Client: How does a nanobody grip a surface that mixes small alanines, larger greasy side chains and scattered charges? That is the problem on my target, a metal-sulfur cluster biosynthetic enzyme from Weissella, or possibly one domain of it.

The target sequence is: MLLRAEIAARLATVEDPELRCDIVALGLIYNIEVVNQQAIITLTWTMLGCPLTDLLEKRIRRAVLASSAIELVAFRVVWTPRWHKDMMTPYAKMLLGVK

My starting nanobody is: QVQLVESGGGLVQAGGSLRLSCAASGFTGPVWRMEWYRQAPGKEREGLALILDPGHGTRYADSVKGRFTISRDNAKNTVYLQMNSLKPEDTAVYYCNVYTVSESGPIENYWGQGTQVTVSA

Co-folded model of the target and the binder:
Amino acid sequence: MLLRAEIAARLATVEDPELRCDIVALGLIYNIEVVNQQAIITLTWTMLGCPLTDLLEKRIRRAVLASSAIELVAFRVVWTPRWHKDMMTPYAKMLLGVK
Amino acid sequence: QVQLVESGGGLVQAGGSLRLSCAASGFTGPVWRMEWYRQAPGKEREGLALILDPGHGTRYADSVKGRFTISRDNAKNTVYLQMNSLKPEDTAVYYCNVYTVSESGPIENYWGQGTQVTVSA
Repeated sequence: MLLRAEIAARLATVEDPELRCDIVALGLIYNIEVVNQQAIITLTWTMLGCPLTDLLEKRIRRAVLASSAIELVAFRVVWTPRWHKDMMTPYAKMLLGVK
Repeated sequence: QVQLVESGGGLVQAGGSLRLSCAASGFTGPVWRMEWYRQAPGKEREGLALILDPGHGTRYADSVKGRFTISRDNAKNTVYLQMNSLKPEDTAVYYCNVYTVSESGPIENYWGQGTQVTVSA
């Protein structure tokens, strides 16, 4: 539990560069698992073919690997449940002008 | 069993200060992110400030930057909002929201019941 919380805090330092809002507040992170010093990040994107996915995955990997307890990062990109705007926190909705 | 209790609200004159507290209890996992929000009558709830643990930084809404300061006391499992230079437009119910994790599953967050802040001209 403590290591999962550290990883969550590190993920919250990663912002979408266009929206200037962290990926946790955007509702993109569905799960965090730690198995044998590997962090498995289950996440989604707002649409297929998002041009920022490679950049954001690099930033996520860098943020999570800054933890000395993690040696590897794996991503599980999922599309179920489908992302929608109500998965954003009220903070993210306010920043983006979404009602 | 999870409880978030905001306190420190009240009536204050414009230009004054208040310090809000949000005491968190009953969590089985670590609290790693804490946020302050407010909601005025007839308006949408707005985010004001957040703090990440362990010391991964803070962020503020432009409307309160320079006037409000978020902090936490890990020993008391409590987050604070120091509000200075208060204005009548700061009148609202103030809520805390905290994030935790369990052993597995999604990230969870919990809301407090709120504390009223009223700023008179």

Consultant: It has to cover the nonpolar patches without leaving buried charges unpaired. All the structures and outcomes here come from computation, not measurement. Numbering runs sequentially along each chain, with no antibody scheme. Mutated residues always belong to the binder, and the residues they touch to the target.

Client: Take Gly47Ser with Tyr99His. Framework Gly47 grazes Tyr91 and Met94, while Tyr99 in CDR3 rests on Thr89.

Consultant: The pair is predicted to be harmless but no improvement, so the starting design stays. Ser47 settles against Tyr91 while His99 only brushes Thr89, and the two effects may cancel.

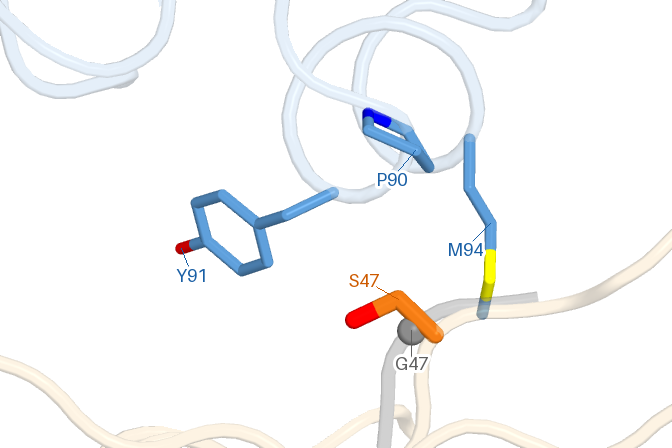
Gly47Ser near target Pro90, Tyr91 and Met94, with the old side chain gray, the new one orange and the target's residues blue. These views use one predicted model apiece and draw its polar contacts as dashes; the text counts only contacts that most of the models share.

Client: What about Leu52Thr and Pro54Trp in CDR2? Leu52 covers Ala12, and Pro54 has no steady partner.

Consultant: That is a large predicted loss, with no reliable placement of the binder. Threonine may be too short and polar to cover the alanine, or tryptophan may crowd the helix.

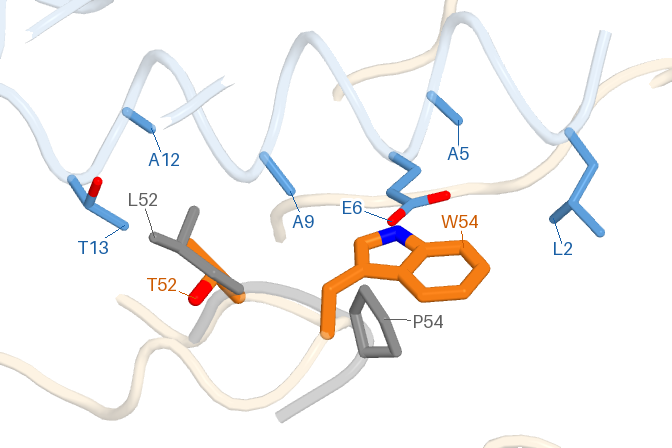
Pro54Trp and Leu52Thr beside target Ala5, Glu6, Ala9 and Ala12.

Client: And Thr28Ile with Gly105Tyr? Thr28 in CDR1 makes no lasting contact, and Gly105 in CDR3 hydrogen-bonds to Arg4 through its backbone.

Consultant: This variant is superior by the score and becomes the best design so far. Ile28 stays clear of the target, Tyr105 only skims Arg4, and the binder's Trp32 now reaches target Val24. These contacts do not readily explain the gain.

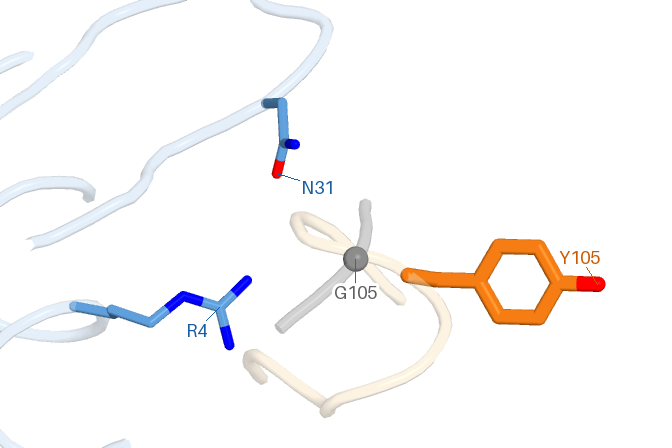
Gly105Tyr near target Arg4 and Asn31.

Client: From there, how do Leu50Lys and Ile107Thr fare? Leu50 in CDR2 lies against Tyr91, and Ile107 in CDR3 against Ile29.

Consultant: They are predicted to be very harmful, leaving the binding geometry uncertain. Both put polar groups where nonpolar surfaces meet, which probably costs water contacts without repayment.

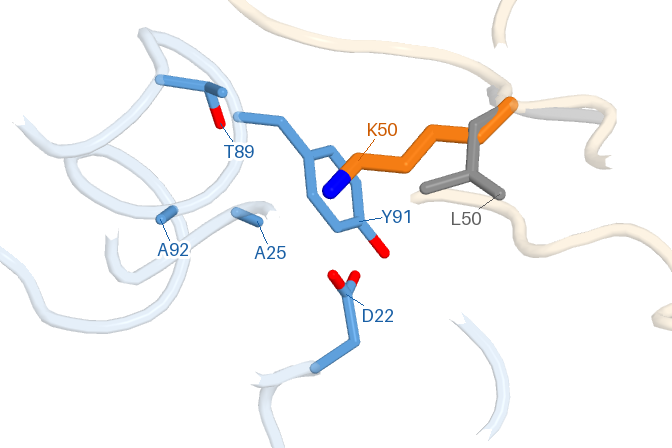
Leu50Lys, laid onto the earlier design's pose, near target Asp22, Ala25 and Tyr91.

Client: Consider Asp53Ile, Val101Arg and Tyr105Ala. Asp53 in CDR2 brushes Ala9, Val101 in CDR3 contacts Arg4 and Ala5, and Tyr105 skims Arg4.

Consultant: The variant is far inferior by the score, and no dependable complex emerges. An arginine beside the target's Arg4 could be repelled, though any of the mutations may contribute.

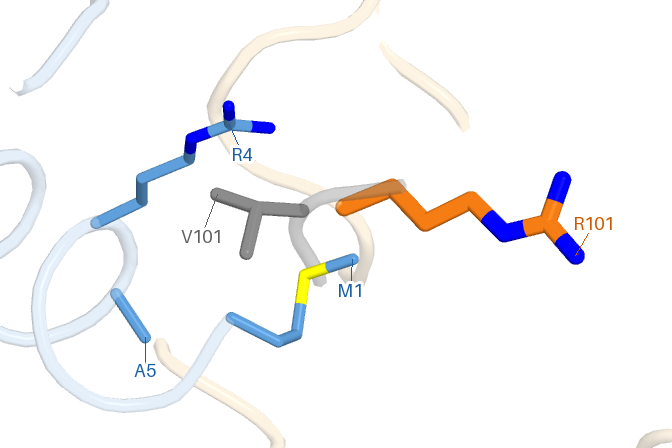
Val101Arg beside target Met1, Arg4 and Ala5.

Client: What of Asp53Ser, Tyr99Phe and Pro106Ile? Asp53 brushes Ala9, Tyr99 rests on Thr89, and Pro106 in CDR3 meets Asn31.

Consultant: The score is essentially unchanged, so these are not kept. Ser53 grazes Glu6 and Ala9, and Ile106 spreads across Ile29, Asn31 and Ile32. Phe99 still sits on Thr89, suggesting that the ring matters more than its hydroxyl.

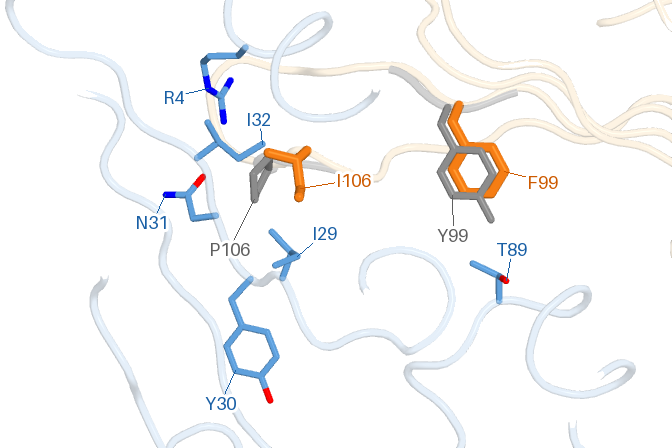
Pro106Ile and Tyr99Phe with target Ile29, Asn31, Ile32 and Thr89.

Client: Then Pro30Ser with Tyr99Leu? Pro30 in CDR1 nestles against Met1, Leu2 and Ala5, and Tyr99 against Thr89.

Consultant: A large predicted loss follows, with no trustworthy pose. Histidine and phenylalanine both kept a flat ring at 99, so losing it is a plausible cause, although the serine is not tested separately.

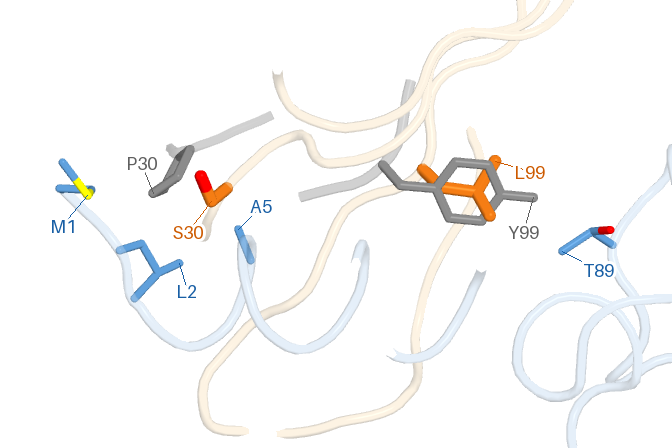
Pro30Ser and Tyr99Leu with target Met1, Leu2, Ala5 and Thr89.

Client: Suppose that proline changes by Pro30Leu, alongside Glu103Gln. Glu103 in CDR3 lightly touches Arg4.

Consultant: The combination is predicted to be harmful. Leu30 retains only Leu2, Gln103 still grazes Arg4, and the binder's His56 loses target Thr13. Leucine may fit the helix start poorly, and glutamine gives up a charge complementary to arginine.

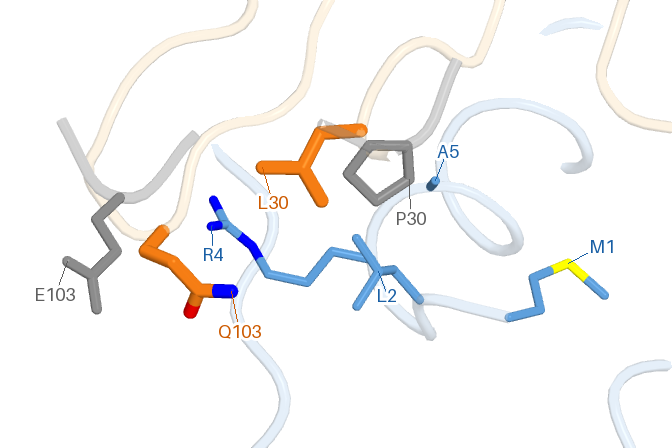
Pro30Leu and Glu103Gln near target Met1, Leu2, Arg4 and Ala5.

Client: How about Leu52Tyr and Ile107Leu, where the old residues cover Ala12 and Ile29 respectively?

Consultant: By the score this is far inferior, and the binder cannot be placed with confidence. Both replacements offer nonpolar surface, so shape may be the issue: tyrosine is bulkier, and leucine branches differently from isoleucine.

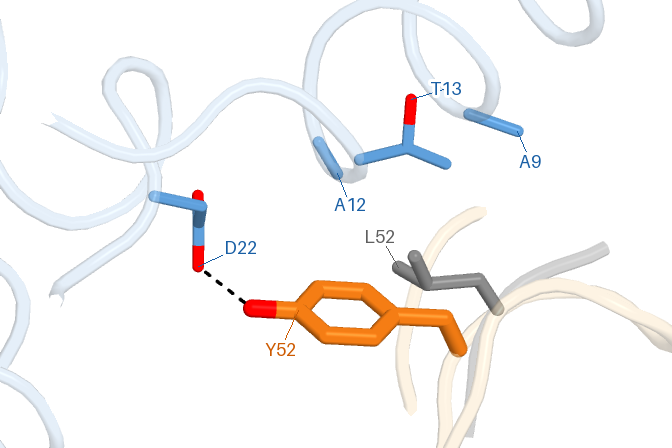
Leu52Tyr among target Ala9, Ala12, Thr13 and Asp22.

Client: And Pro30Leu with Tyr105Trp? Pro30 contacts Met1, Leu2 and Ala5, while Tyr105 skims Arg4.

Consultant: The result is a predicted loss. Leu30 reaches Leu2 and Ala5 but not Met1, and Trp105 merely brushes Arg4 and Tyr30. Two losses sharing Leu30 cast suspicion on it.

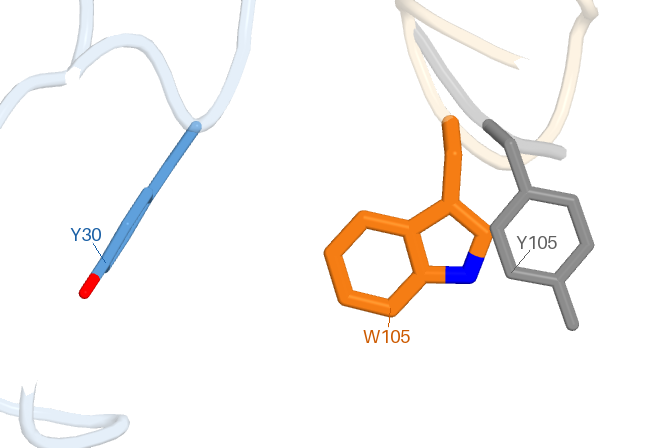
Tyr105Trp beside target Tyr30.

Client: What happens with Pro30Ser, Gly47Pro and Pro106Ala? Pro30 has those same partners, Gly47 grazes Met94, and Pro106 meets Asn31.

Consultant: Together they are predicted to be helpful, giving a new best design so far. Pro47 lies against Tyr91 and Met94, while Ser30 and Ala106 touch only lightly. The binder's Gly29 gains a backbone hydrogen bond to target Leu2. Proline's nonpolar ring plausibly suits its patch, but no mutation can take sole credit. Since Ser30 is acceptable here, Tyr99Leu looks the likelier cause of the earlier loss.

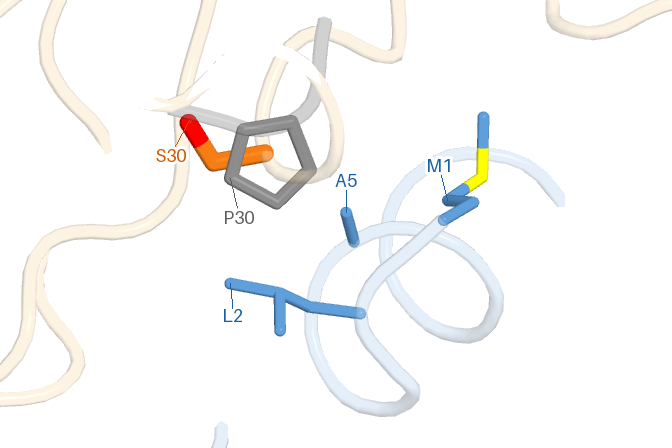
Pro30Ser near target Met1, Leu2 and Ala5.

Client: On that design, take Ser30Asn and Tyr105Gly. Ser30 brushes Leu2 and Ala5. Tyr105 now lies along Asn31, Ile32 and Glu33, with a backbone hydrogen bond to Ile32.

Consultant: They are predicted to be harmless, with no gain to carry forward. Asn30 contacts Leu2, while Gly105 keeps the bond to Ile32 and adds one to Glu33. The backbone may therefore matter more here than the ring.

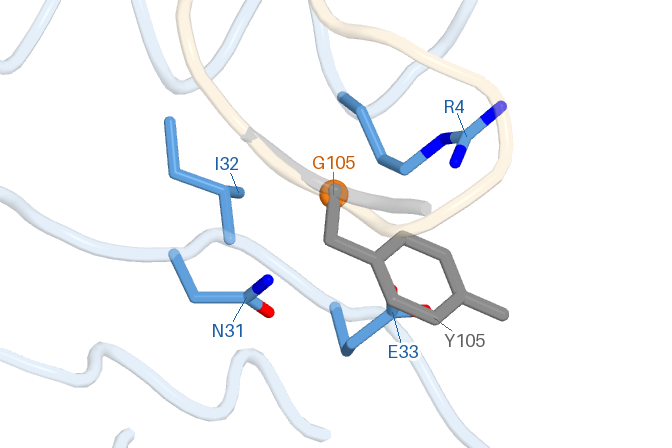
Tyr105Gly with target Arg4, Asn31, Ile32 and Glu33.

Client: What about Leu52Gly, Asp53Trp and Tyr105Pro? Leu52 covers Ala12, Asp53 now touches Met1, and Tyr105 follows the same strand.

Consultant: The predicted loss is large. Gly52 lets go of the target, Trp53 only grazes Ala9, and the binder's His56 loses target Arg10 and Thr13. Pro105 keeps only Asn31 and has no backbone NH to donate to the strand. Both loops seem to loosen.

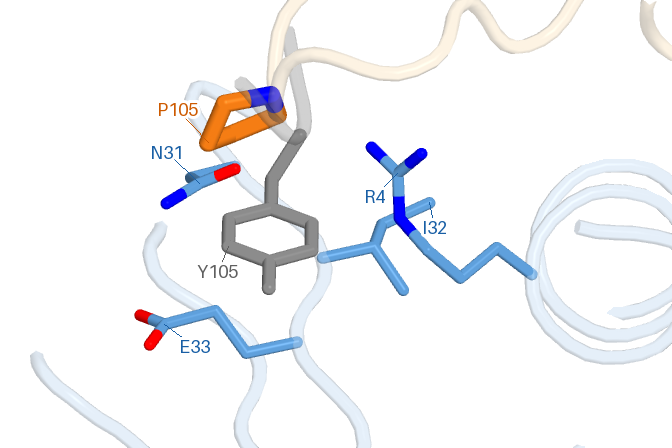
Tyr105Pro with target Arg4, Asn31, Ile32 and Glu33.

Client: And Asp53Ile with Tyr99Thr, replacing the partners of Met1 and Thr89?

Consultant: This pair is predicted to be very harmful. Ile53 shifts to Glu6 and Ala9, Thr99 has no steady partner, and the binder's Tyr37 loses target Pro90. Threonine is probably too short to replace the ring, though isoleucine may share the blame.

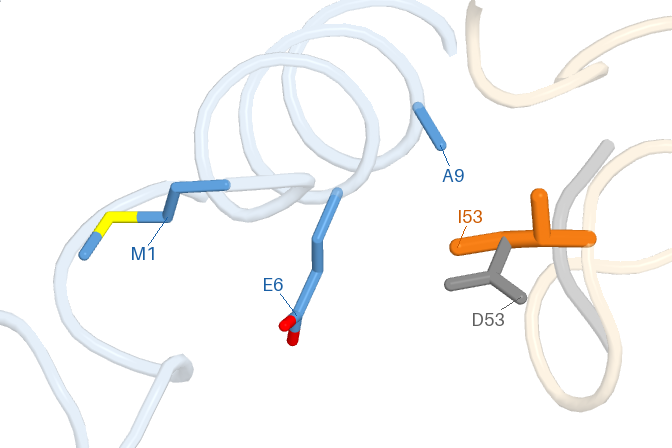
Asp53Ile near target Met1, Glu6 and Ala9.

Client: Consider Val101Trp and Ser104Asn in CDR3. Val101 contacts Arg4 and Ile32, and its backbone bonds to Arg4. The backbone of Ser104 bonds to Asn31.

Consultant: The score puts this variant far below the best design so far. Trp101 leans on Met1 and Arg4, Asn104 skims Arg4, and both hydrogen bonds disappear. The bulky indole may displace the loop.

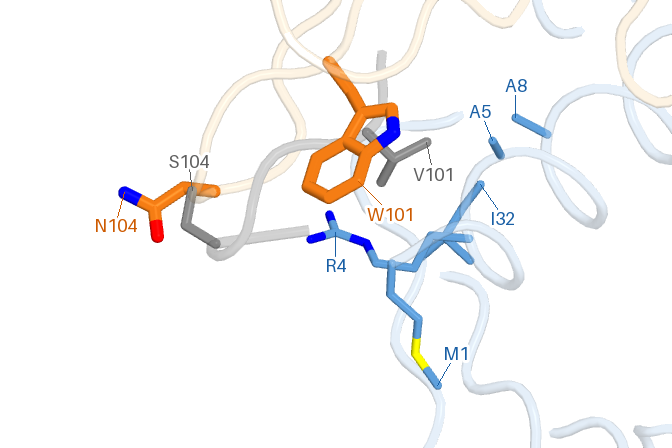
Val101Trp and Ser104Asn near target Met1, Arg4, Ala5 and Ile32.

Client: How do Glu46Tyr and Pro54Glu fare? Framework Glu46 brushes Met94, and Pro54 has no lasting contact.

Consultant: They bring a predicted gain, and this becomes the best design so far. Tyr46 and the neighboring Pro47 both reach Leu95, while the binder's Arg33 and Glu35 meet target Tyr91. The bond from binder Gly29 to target Leu2 is lost. An aromatic ring probably suits this greasy helix better than a carboxylate, although Glu54, still without a partner, could help indirectly.

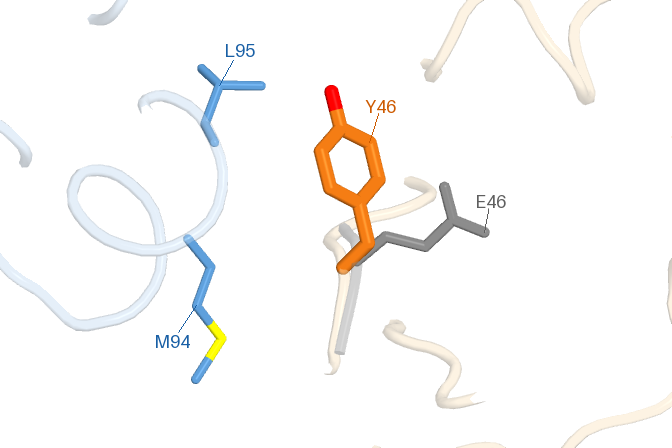
Glu46Tyr near target Met94 and Leu95, with the old binder laid onto the new pose.

Client: Then Gly29Pro with Leu52Tyr? Gly29 in CDR1 now has no steady contact, and Leu52 still covers Ala12.

Consultant: That is far inferior by the score, with no credible docking arrangement. Tyrosine may again be too large over the alanine, and proline could also strain CDR1.

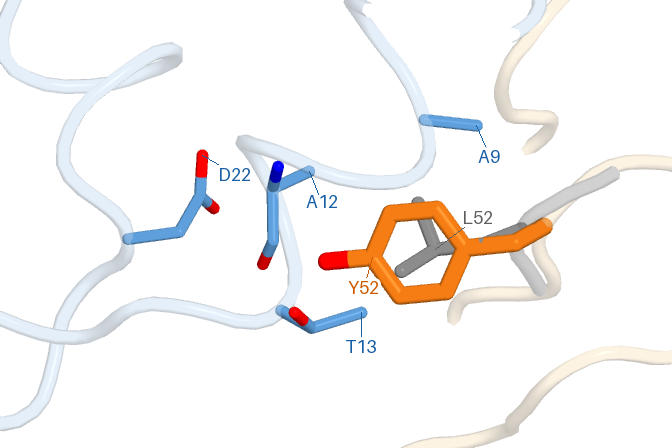
Leu52Tyr, laid onto the earlier design's pose, among target Ala9, Ala12, Thr13 and Asp22.

Client: What of Ser30Thr, Leu50Gln and Asn97Ser? Ser30 touches Leu2, Leu50 lies against Tyr91, and Asn97 in CDR3 grazes Pro90.

Consultant: These are predicted to be harmful. Thr30 adds Ala5, Ser97 loses contact, and Gln50 stays against Tyr91. However, the binder's Arg33 leaves that tyrosine, and its Tyr37 loses a hydrogen bond to the tyrosine's backbone. A polar residue at 50 may unsettle this cluster.

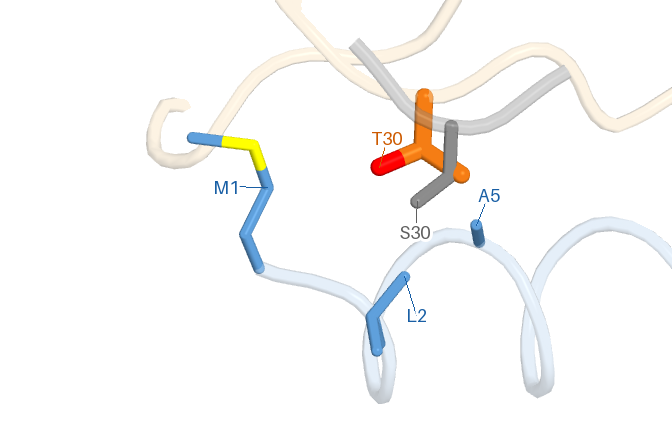
Ser30Thr near target Met1, Leu2 and Ala5.

Client: And Pro47Ala with Tyr99Thr? Pro47 spans Tyr91, Met94 and Leu95, and Tyr99 rests on Thr89.

Consultant: The variant suffers a large predicted loss, and its position on the target is unresolved. Alanine offers less surface than proline, but smaller residues have been tolerated at 47, so the missing ring at 99 is the stronger suspect.

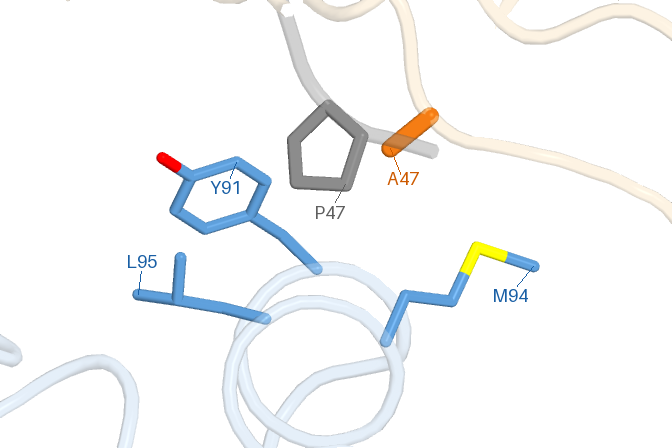
Pro47Ala beside target Tyr91, Met94 and Leu95.

Client: Which design is best overall?

Consultant: The one combining Thr28Ile, Pro30Ser, Glu46Tyr, Gly47Pro, Pro54Glu, Gly105Tyr and Pro106Ala. It is far superior to the start by the score, and its interface is confidently predicted.

Its sequence is: QVQLVESGGGLVQAGGSLRLSCAASGFIGSVWRMEWYRQAPGKERYPLALILDEGHGTRYADSVKGRFTISRDNAKNTVYLQMNSLKPEDTAVYYCNVYTVSESYAIENYWGQGTQVTVSA

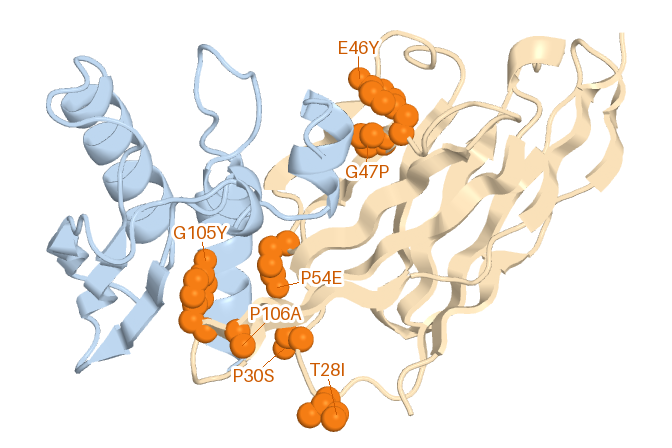
The whole final complex, with the target pale blue, the binder pale orange and side chains that differ from the start as orange spheres.

Client: So what does this target want from a binder?

Consultant: The predictions favor nonpolar cover for the target's Tyr91, Met94 and Leu95, supplied by binder Tyr37, Tyr46, Pro47 and Leu50, and a flat ring at binder position 99 against target Thr89. Along the target's first helix, they favor the binder's Leu52 over Ala12 and its compact Val101 by Ala5, with its Trp32 spanning the alanines.

In the modelled complex, the binder's Arg33 pairs with target Asp22, its Arg59 with Glu15 and Asp22, and its Glu103 with Arg4. Binder position 105 follows the target strand around Ile32, where tyrosine and glycine both serve.

The predictions argue against polar residues at binder position 50, replacing Leu52 or Ile107, bulk at 53 or 101, leucine at 30, and losing the ring at 99. Since every variant combines mutations, each preference remains an inference.